The binder covers a face of a Slackia toxin made of a strand running from L61 to Y67, parts of neighboring strands, and a largely helical stretch near the C-terminus. The binder is a nanobody, and both chains are numbered sequentially, with no antibody numbering scheme.

Target: MAKHKDKGRFRLIRGEKIPNEYLEDSKIRFEYDPRKSNQDMEKHGIDFEEAQALWGDPRKLEMHSEYKGEYRFAVIGNLSDGLWVAIATYRGEIVRIISVRKAARKEVAFYDREIYRIGI

Starting nanobody: QVQLQESGGGLVQAGGSLRLSCAASGSISRFNPDGWYRQAPGKQRELVAAINSDGITNYANSVKGRFTISRDNAANTVYLQMNSLKPEDTAVYYCNVFLLTPDGTIDDYWGQGTQVTVSS

Structure prediction before any mutation:
């Protein structure tokens, strides 16, 4: 059921960015609830297949939390039509996408400040 | 509710060292991203040091090589080690932290500040 597009994703190897197409055995594995993906597609205009491209954004930021023993993280980054936030967790080595939405105005301001602040 | 407590400020002679701490309490589990700012009398608040969730750091040019930001995620604490202090470092130092809330929003918080005074 999941489609995978490998645009813009890469990993750092010895401080160099290596596009994912050169590192086939390092692909990130994703999973998600297809019904939640469809709901977010209807609400926000992307599904969780398309949202996977956030992990390939070299300017992505990650935010982490743990609540009542449940670990979650957010990826905020760029797609073709602006800044987006994906909420995810890990199932072993698999990234489970929980929800996806456009960044709110305050999150865009946060992102712009943090990119400047961390120099990327 | 998140509460931030800065500590470690005080009066120190030029050339001395201080270690600032910013401890978080309340309903949070992690700091990401984090930063230290300072404000001297009559000046605007300025970024001193930042660290993101990946551990990438950035420093104001005036403190590079003298200050080090670090984080202990288990203690929900971010530190600023300040070495080779100069009178020009005299300011109120503030920590700034961003959190991913259980509802999936990103929000920031500021401490009340700790005074650092460097005498010649």
């Amino acid at each position: 059921m999941a489609k995978h597009k490998d645009k813009g994703r890469f990993r750092l190897i010895r401080g160099e960015k290596i596009p994912n197409e050169y590192l086939e055995d390092s692909k990130i594995r994703f999973e998600y609830d297809p019904r939640k993906s469809n709901q977010d597609m209807e609400k926000h205009g992307i599904d969780f297949e398309e949202a996977q491209a956030l992990w390939g954004d070299p300017r992505k930021l990650e935010m982490h939390s743990e609540y009542k023993g449940e670990y979650r993280f957010a990826v905020i980054g760029n797609l073709s039509d602006g800044l987006w936030v994906a909420i995810a967790t890990y199932r072993g080595e698999i990234v489970r996408i929980i929800s996806v939405r456009k960044a709110a105005r305050k999150e865009v301001a946060f992102y712009d400040r943090e990119i400047y602040r961390i120099g990327i | 509710q998140v509460q931030l407590q800065e500590s470690g400020g005080g009066l120190v002679q030029a050339g001395g060292s201080l270690r600032l701490s910013c401890a978080a309490s309340g309903s949070i589990s992690r700091f990401n991203p984090d930063g230290w700012y300072r404000q001297a009398p009559g000046k605007q608040r300025e970024l001193v040091a930042a660290i993101n969730s990946d551990g990438i750091t950035n420093y104001a040019n005036s403190v590079k090589g003298r200050f080090t930001i670090s984080r202990d995620n288990a203690a929900n604490t971010v530190y600023l080690q300040m070495n080779s202090l100069k009178p020009e470092d005299t300011a109120v130092y503030y920590c700034n932290v961003f959190l991913l809330t259980p509802d999936g929003t990103i929000d920031d918080y500021w401490g009340q500040g700790t005074q650092v005074t460097v005498s010649s």

All structures and outcomes here are computed, not measured. Each step makes one or more replacements in the incumbent, the best binder so far, and compares the result with it.

N52L replaces a CDR2 asparagine that grazes the target's I118. Is this variant a weaker or stronger partner for the target? Apparently neither, by prediction, so the starting design remains the incumbent. Leucine brushes the target's E114 and R117 instead. Both side chains make only glancing contact, which may be why trading an amide for a hydrocarbon matters little.

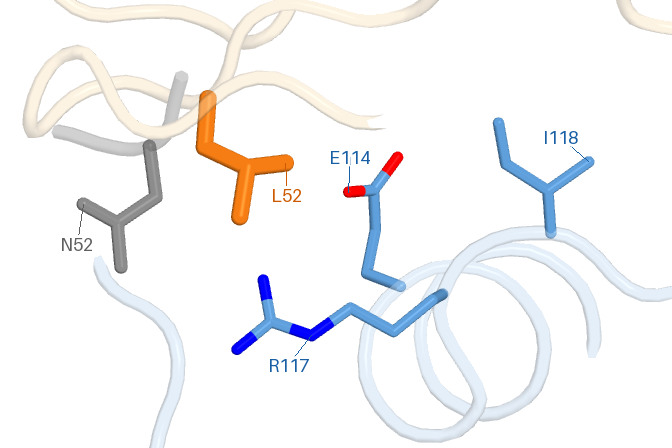
N52L beside target E114, R117 and I118, with the old side chain gray, the new one orange and target residues blue. These views use one predicted model apiece and draw its polar contacts as dashes; the text follows the consensus of the predictions, so the two can differ.

P33V replaces a CDR1 proline resting against the target's M63, F110 and E114. True or false: the binder no longer binds as well as the incumbent. False; it is predicted to bind about as well, and the incumbent stays. Valine keeps F110 and E114 but loses M63. Another small nonpolar residue seems adequate here.

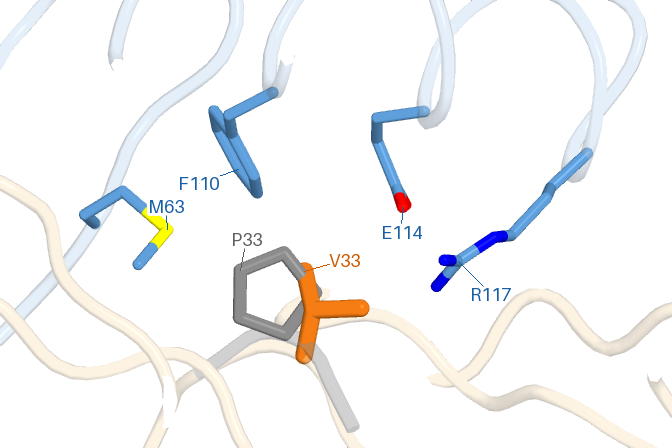
P33V with target M63, F110, E114 and R117.

R30Y and D34E in CDR1 come with T105V and D108N in CDR3. The binder's R30 skims target H64, D34 hydrogen-bonds through its backbone to target R117, T105 skims target R101 and E107, and D108 forms a salt bridge with target R113. Could this set give a tighter hold? No, the modelled hold stays similar, and nothing is kept. The salt bridge and the R117 bond disappear, but the pose shifts. New contacts, including a hydrogen bond from binder Y37 to target R113, may compensate.

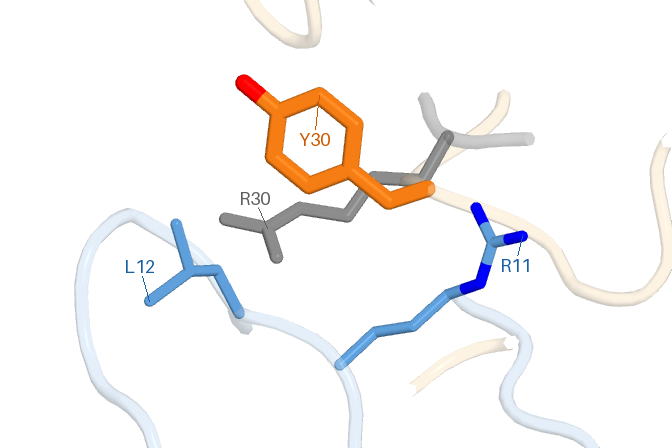
R30Y with target R11 and L12, the old binder laid onto the new pose.

The next step combines R30K, G35Y, N58H and I106N. The binder's R30 and G35 lightly touch target H64 and R117 respectively, N58 hydrogen-bonds to R117's backbone, and I106 nestles against target M63, E107 and F110. Is this likely to make the binder stickier? No, it is predicted to be less sticky and is dropped. The variant cannot be placed reliably on the target. A polar amide among nonpolar neighbors at binder position 106 is one suspect, but the replacements cannot be separated.

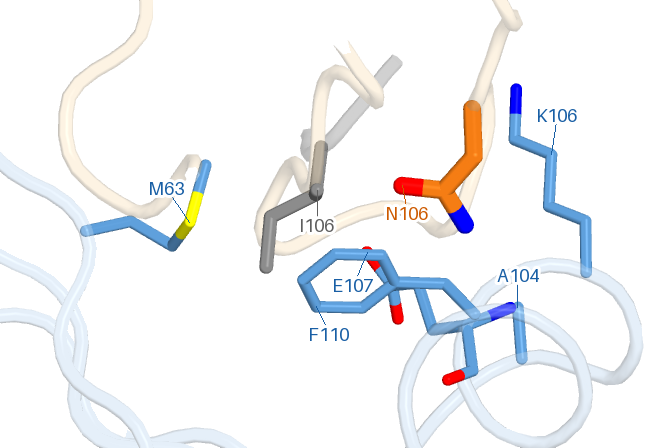
I106N with target M63, A104, K106, E107 and F110, the variant laid onto the earlier design's pose.

D108E lengthens the CDR3 acid that pairs with the target's R113. Does it leave predicted binding better or worse? Better, and this variant becomes the incumbent. The salt bridge persists, and binder I56 gains contact with target I118. Glutamate's extra methylene may let the charges meet while the rest of the binder settles more comfortably.

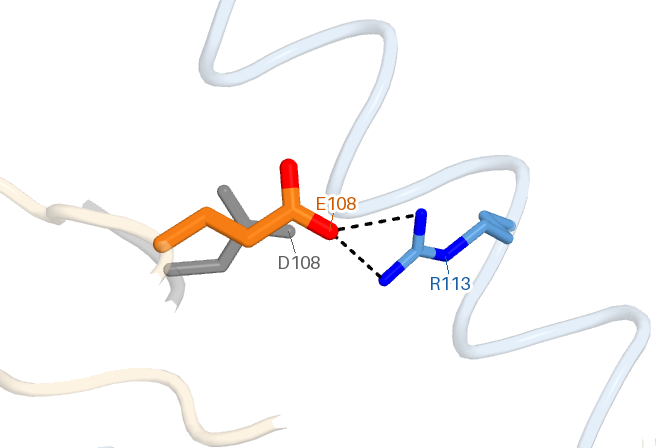
D108E with target R113.

N52V changes the CDR2 asparagine, which now leans on the target's I118. Is this a weaker or stronger partner? Weaker, the prediction suggests, so N52 stays. Valine still meets I118, but binder I56 loses it and binder F31 loses target H64, despite gains elsewhere. Since leucine was tolerated earlier, valine's branching next to the backbone is a likelier problem than its nonpolar character.

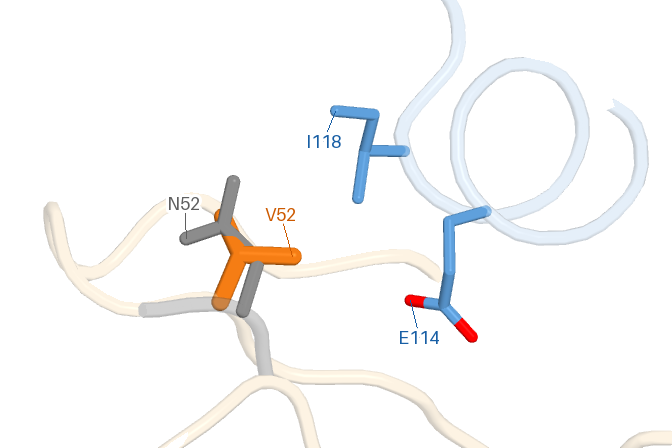
N52V with target E114 and I118.

N96Q extends a residue at the base of CDR3 that hydrogen-bonds to the target's R113 and R117. True or false: predicted binding falls below the incumbent's. False; it is about equal, and N96 is retained. Glutamine keeps only the R117 bond, while binder D107 gains a salt bridge with target K106, perhaps offsetting the loss.

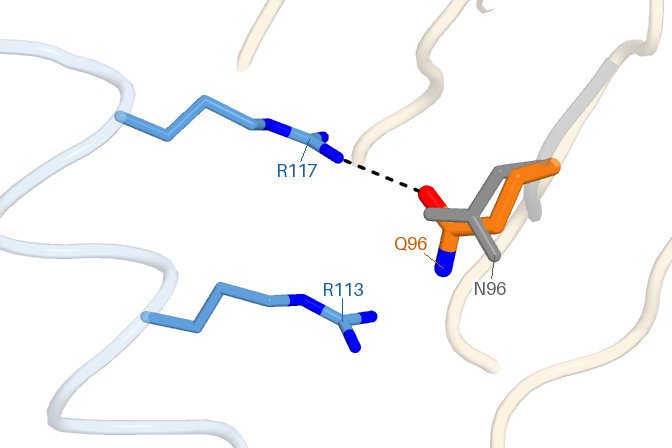
N96Q with target R113 and R117, the old binder laid onto the new pose.

N32T replaces a CDR1 asparagine that lies against the target's M63 and hydrogen-bonds to the backbone of H64. Could it tighten the hold? No, the computed hold is looser, and the variant is set aside. Threonine only grazes those residues, and binder S53 loses its bond to the backbone of target E62. The shorter side chain probably cannot reach the strand backbone as the amide does.

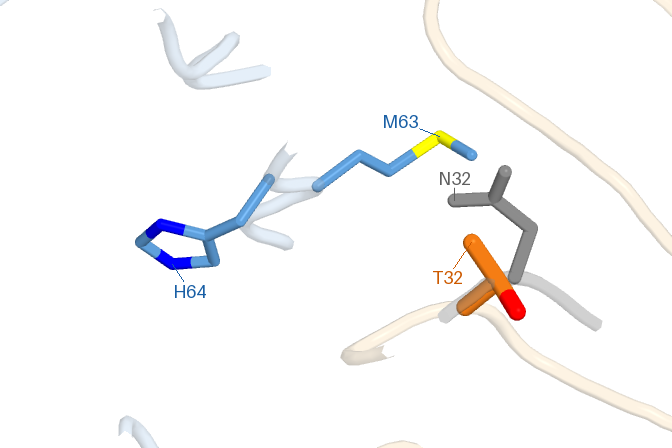
N32T with target M63 and H64.

I106L swaps isomers at a CDR3 position surrounded by the target's M63, I76, E107 and F110. Is it likely to make the binder stickier? No, it is predicted to be far less sticky, so I106 stays. No dependable binding arrangement emerges, leaving no contacts to inspect. Leucine matches isoleucine in size and greasiness, so this site probably selects for shape.

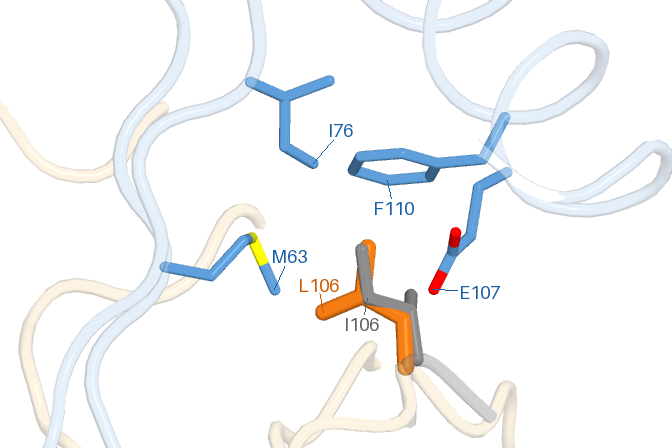
I106L with target M63, I76, E107 and F110.

P33K, I51Q, N52H and L100V arrive together. The binder's P33 contacts target M63, F110 and E114, while in CDR2, I51 skims target R117 and I118 and N52 rests on I118. L100, in CDR3, lies across target M63, H64, S65, F73 and A74. Is predicted binding better or worse? Far worse, and all four are discarded. The model finds no convincing placement. Putting a charge by a nonpolar patch or shortening the well-connected leucine could each hurt, but neither is tested alone.

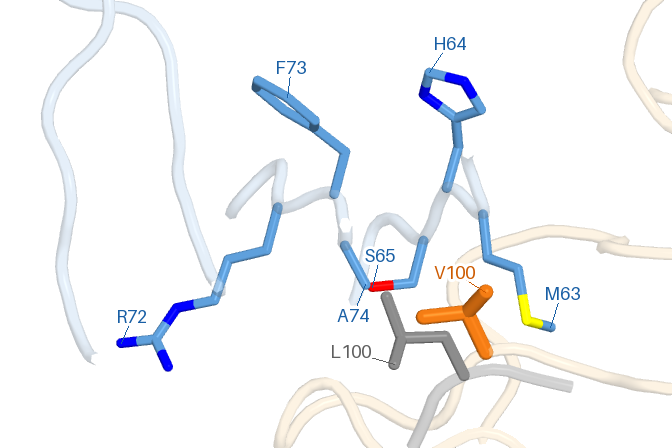
L100V with target M63, H64, S65, R72, F73 and A74, the variant laid onto the earlier design's pose.

N32L puts a hydrocarbon in place of the CDR1 amide that touches target M63 and bonds to H64's backbone. Is this a weaker or stronger partner? Weaker, as modelled, and the incumbent stands. Leucine makes no consistent contact, and the binder's S53 and N96 lose hydrogen bonds to target E62 and R117 respectively. Leucine has roughly asparagine's shape, so the missing polar group is the likely cause.

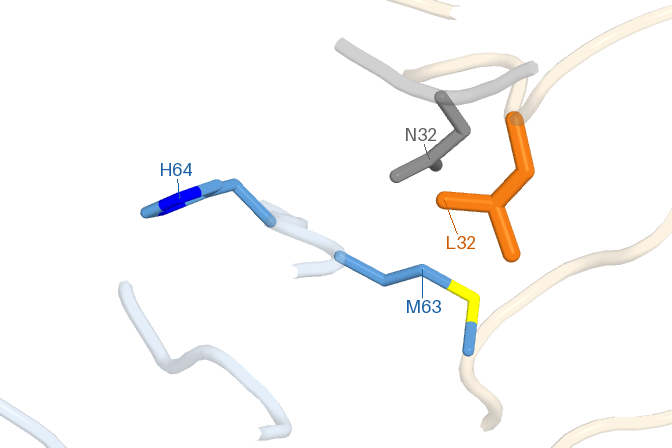
N32L with target M63 and H64.

N58Y replaces the CDR2 asparagine that hydrogen-bonds to the backbone of target R117. True or false: the binder no longer binds as well. True, it is predicted to bind less well, so N58 remains. The ring lies against R117 without that bond, binder N96 loses its own bond to R117, and binder I106 loses target F110. Aromatic contact seems a poor exchange for these interactions.

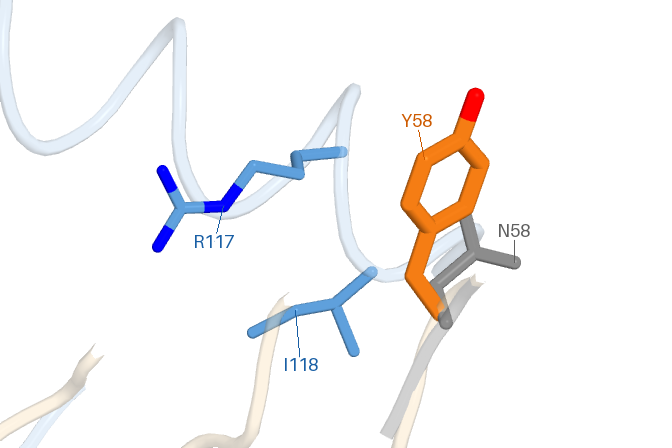
N58Y with target R117 and I118.

S29T adds a methyl group to a CDR1 serine that sits against the target's E66. Could it give a tighter hold? No, the predicted hold stays similar, and serine is kept. Threonine lightly brushes target H64, S65 and E66, suggesting room for the methyl but little for it to grip.

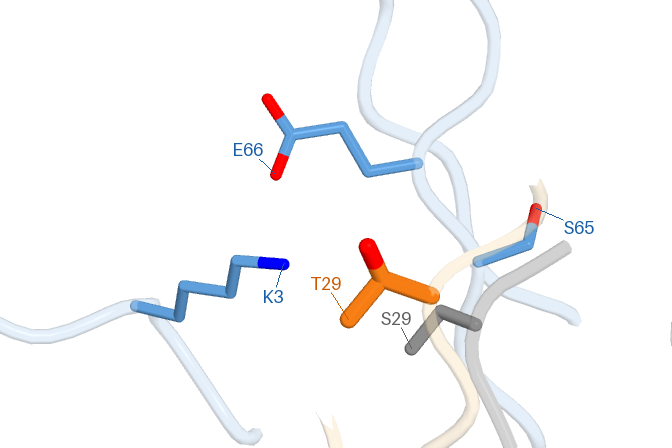
S29T with target K3, S65 and E66.

F98L removes a CDR3 aromatic ring that contacts the target's F110 and R113. Is it likely to make the binder stickier? Yes, stickier by prediction, and this becomes the incumbent. Leucine keeps F110, while binder N58, L100 and I106 gain contacts with target I118, R72 and A74 respectively. Other contacts go, including binder S53's bond to target E62. The smaller side chain may let CDR3 seat better, though this mixed exchange does not settle the cause.

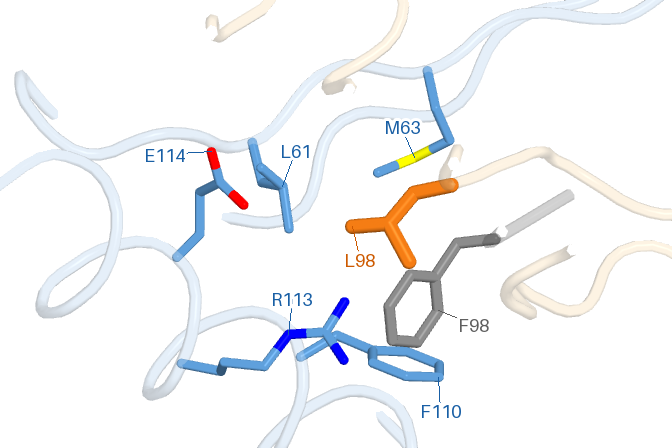
F98L with target L61, M63, F110, R113 and E114.

L98I changes the branching of that new leucine, which rests on target F110. Is predicted binding better or worse? Neither; it looks about equal, so leucine carries on. Isoleucine also meets F110. Unlike binder position 106, this one appears to accept either isomer.

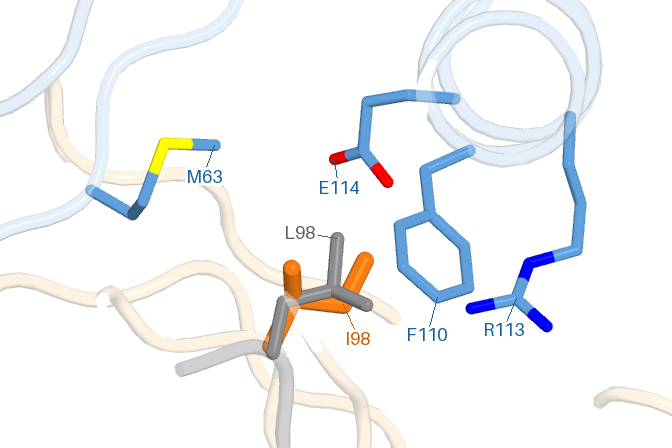
L98I with target M63, F110, R113 and E114, the old binder laid onto the new pose.

P33M in CDR1 joins L99I, T105R and D107N in CDR3. The binder's P33 contacts target M63, L99 skims target M63 and H64, T105 skims target R101 and E107, and D107 forms a salt bridge with target K106. Is this a weaker or stronger partner? Stronger, the prediction indicates, and all four enter the incumbent.

Binder M33 reaches target L61 and Y116, I99 remains peripheral, and N107 hydrogen-bonds to target K106. Binder R105 lies against target R101 despite their like charges, and binder S29 and R30 gain contacts along the target strand. Methionine's longer nonpolar reach is a plausible contributor, but no single replacement can take the credit.

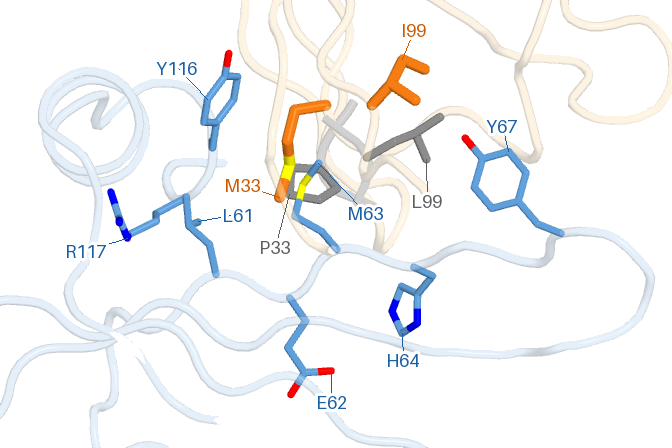
P33M and L99I with target L61, E62, M63, H64, Y67, Y116 and R117.

N32L is now made in this incumbent, where the asparagine contacts target M63 and H64 and bonds to H64's backbone. True or false: the binder no longer binds as well. True, it is predicted to bind far less well, and asparagine stays. This time no trustworthy pose is found. Together with the earlier threonine and leucine variants, this suggests the amide's backbone bond anchors CDR1.

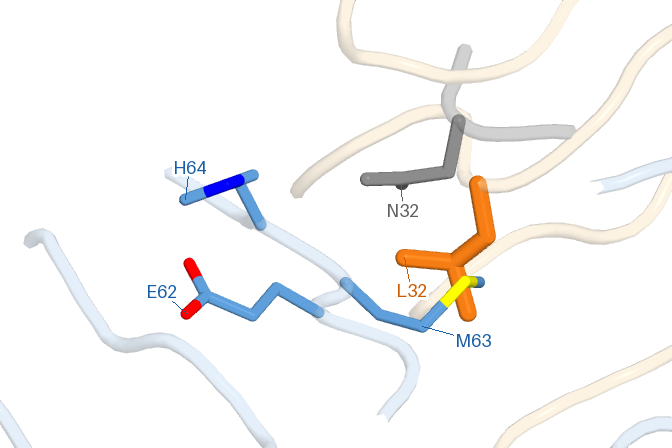
N32L with target E62, M63 and H64, the variant laid onto the earlier design's pose.

R30N shortens a CDR1 arginine that now lies along the target's H64 and S65. Could it tighten the hold? No, the expected hold is looser, and R30 is retained. Asparagine finds no lasting contact, binder S29 loses its bond to target E66, and binder N52 loses one to target Y116. Reach may matter more than charge, since tyrosine was tolerated here in an earlier combination, when the contact was only slight.

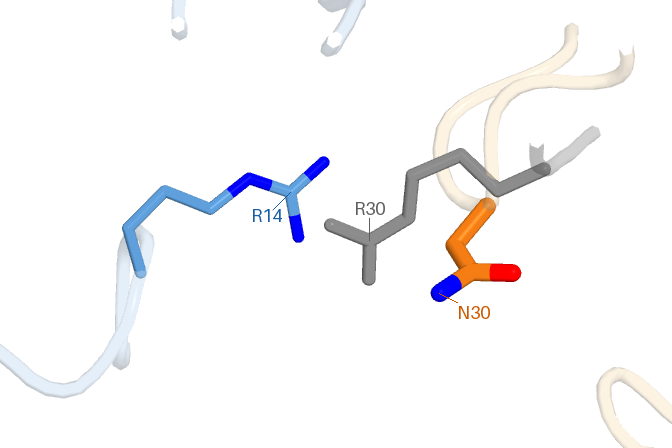
R30N with target R14, the old binder laid onto the new pose.

The best design overall carries D108E, F98L and the set P33M, L99I, T105R and D107N. It is predicted to bind far better than the starting nanobody, with a confidently modelled interface.

Final nanobody: QVQLQESGGGLVQAGGSLRLSCAASGSISRFNMDGWYRQAPGKQRELVAAINSDGITNYANSVKGRFTISRDNAANTVYLQMNSLKPEDTAVYYCNVLILTPDGRINEYWGQGTQVTVSS

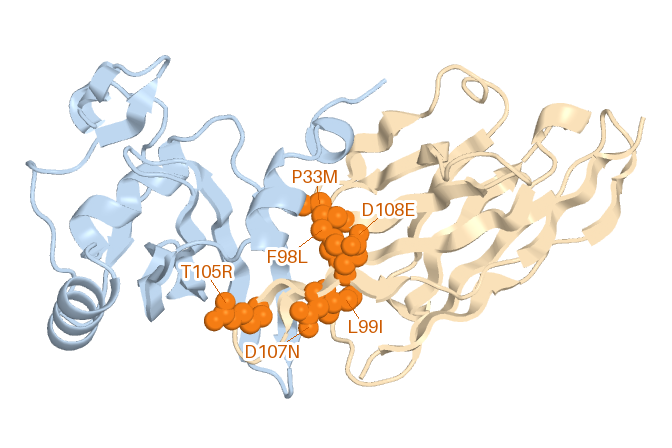
The final complex, with the target pale blue, the binder pale orange and side chains that differ from the start as orange spheres.

For this target, the predictions favor a nonpolar center bordered by well-placed polar bonds. The binder's positions 98, 100 and 106 cover the patch around target M63, F73, I76 and F110. Position 98 does best with leucine or isoleucine, and 106 with isoleucine. Leucine at 100 makes broad contact, though it is never varied alone. Methionine at binder position 33 extends the coverage to target L61 and Y116, with support only as part of a set.

Around that center, the predictions favor binder N32 bonding to the backbone of target H64, a long side chain at binder position 30 along the same strand, and binder E108 pairing with target R113. In the binder, they argue against threonine or leucine at 32, leucine at 106, asparagine at 30, valine at 52 and tyrosine at 58. Chemical similarity alone is a poor guide, since one added methylene or one moved branch can change the predicted fit.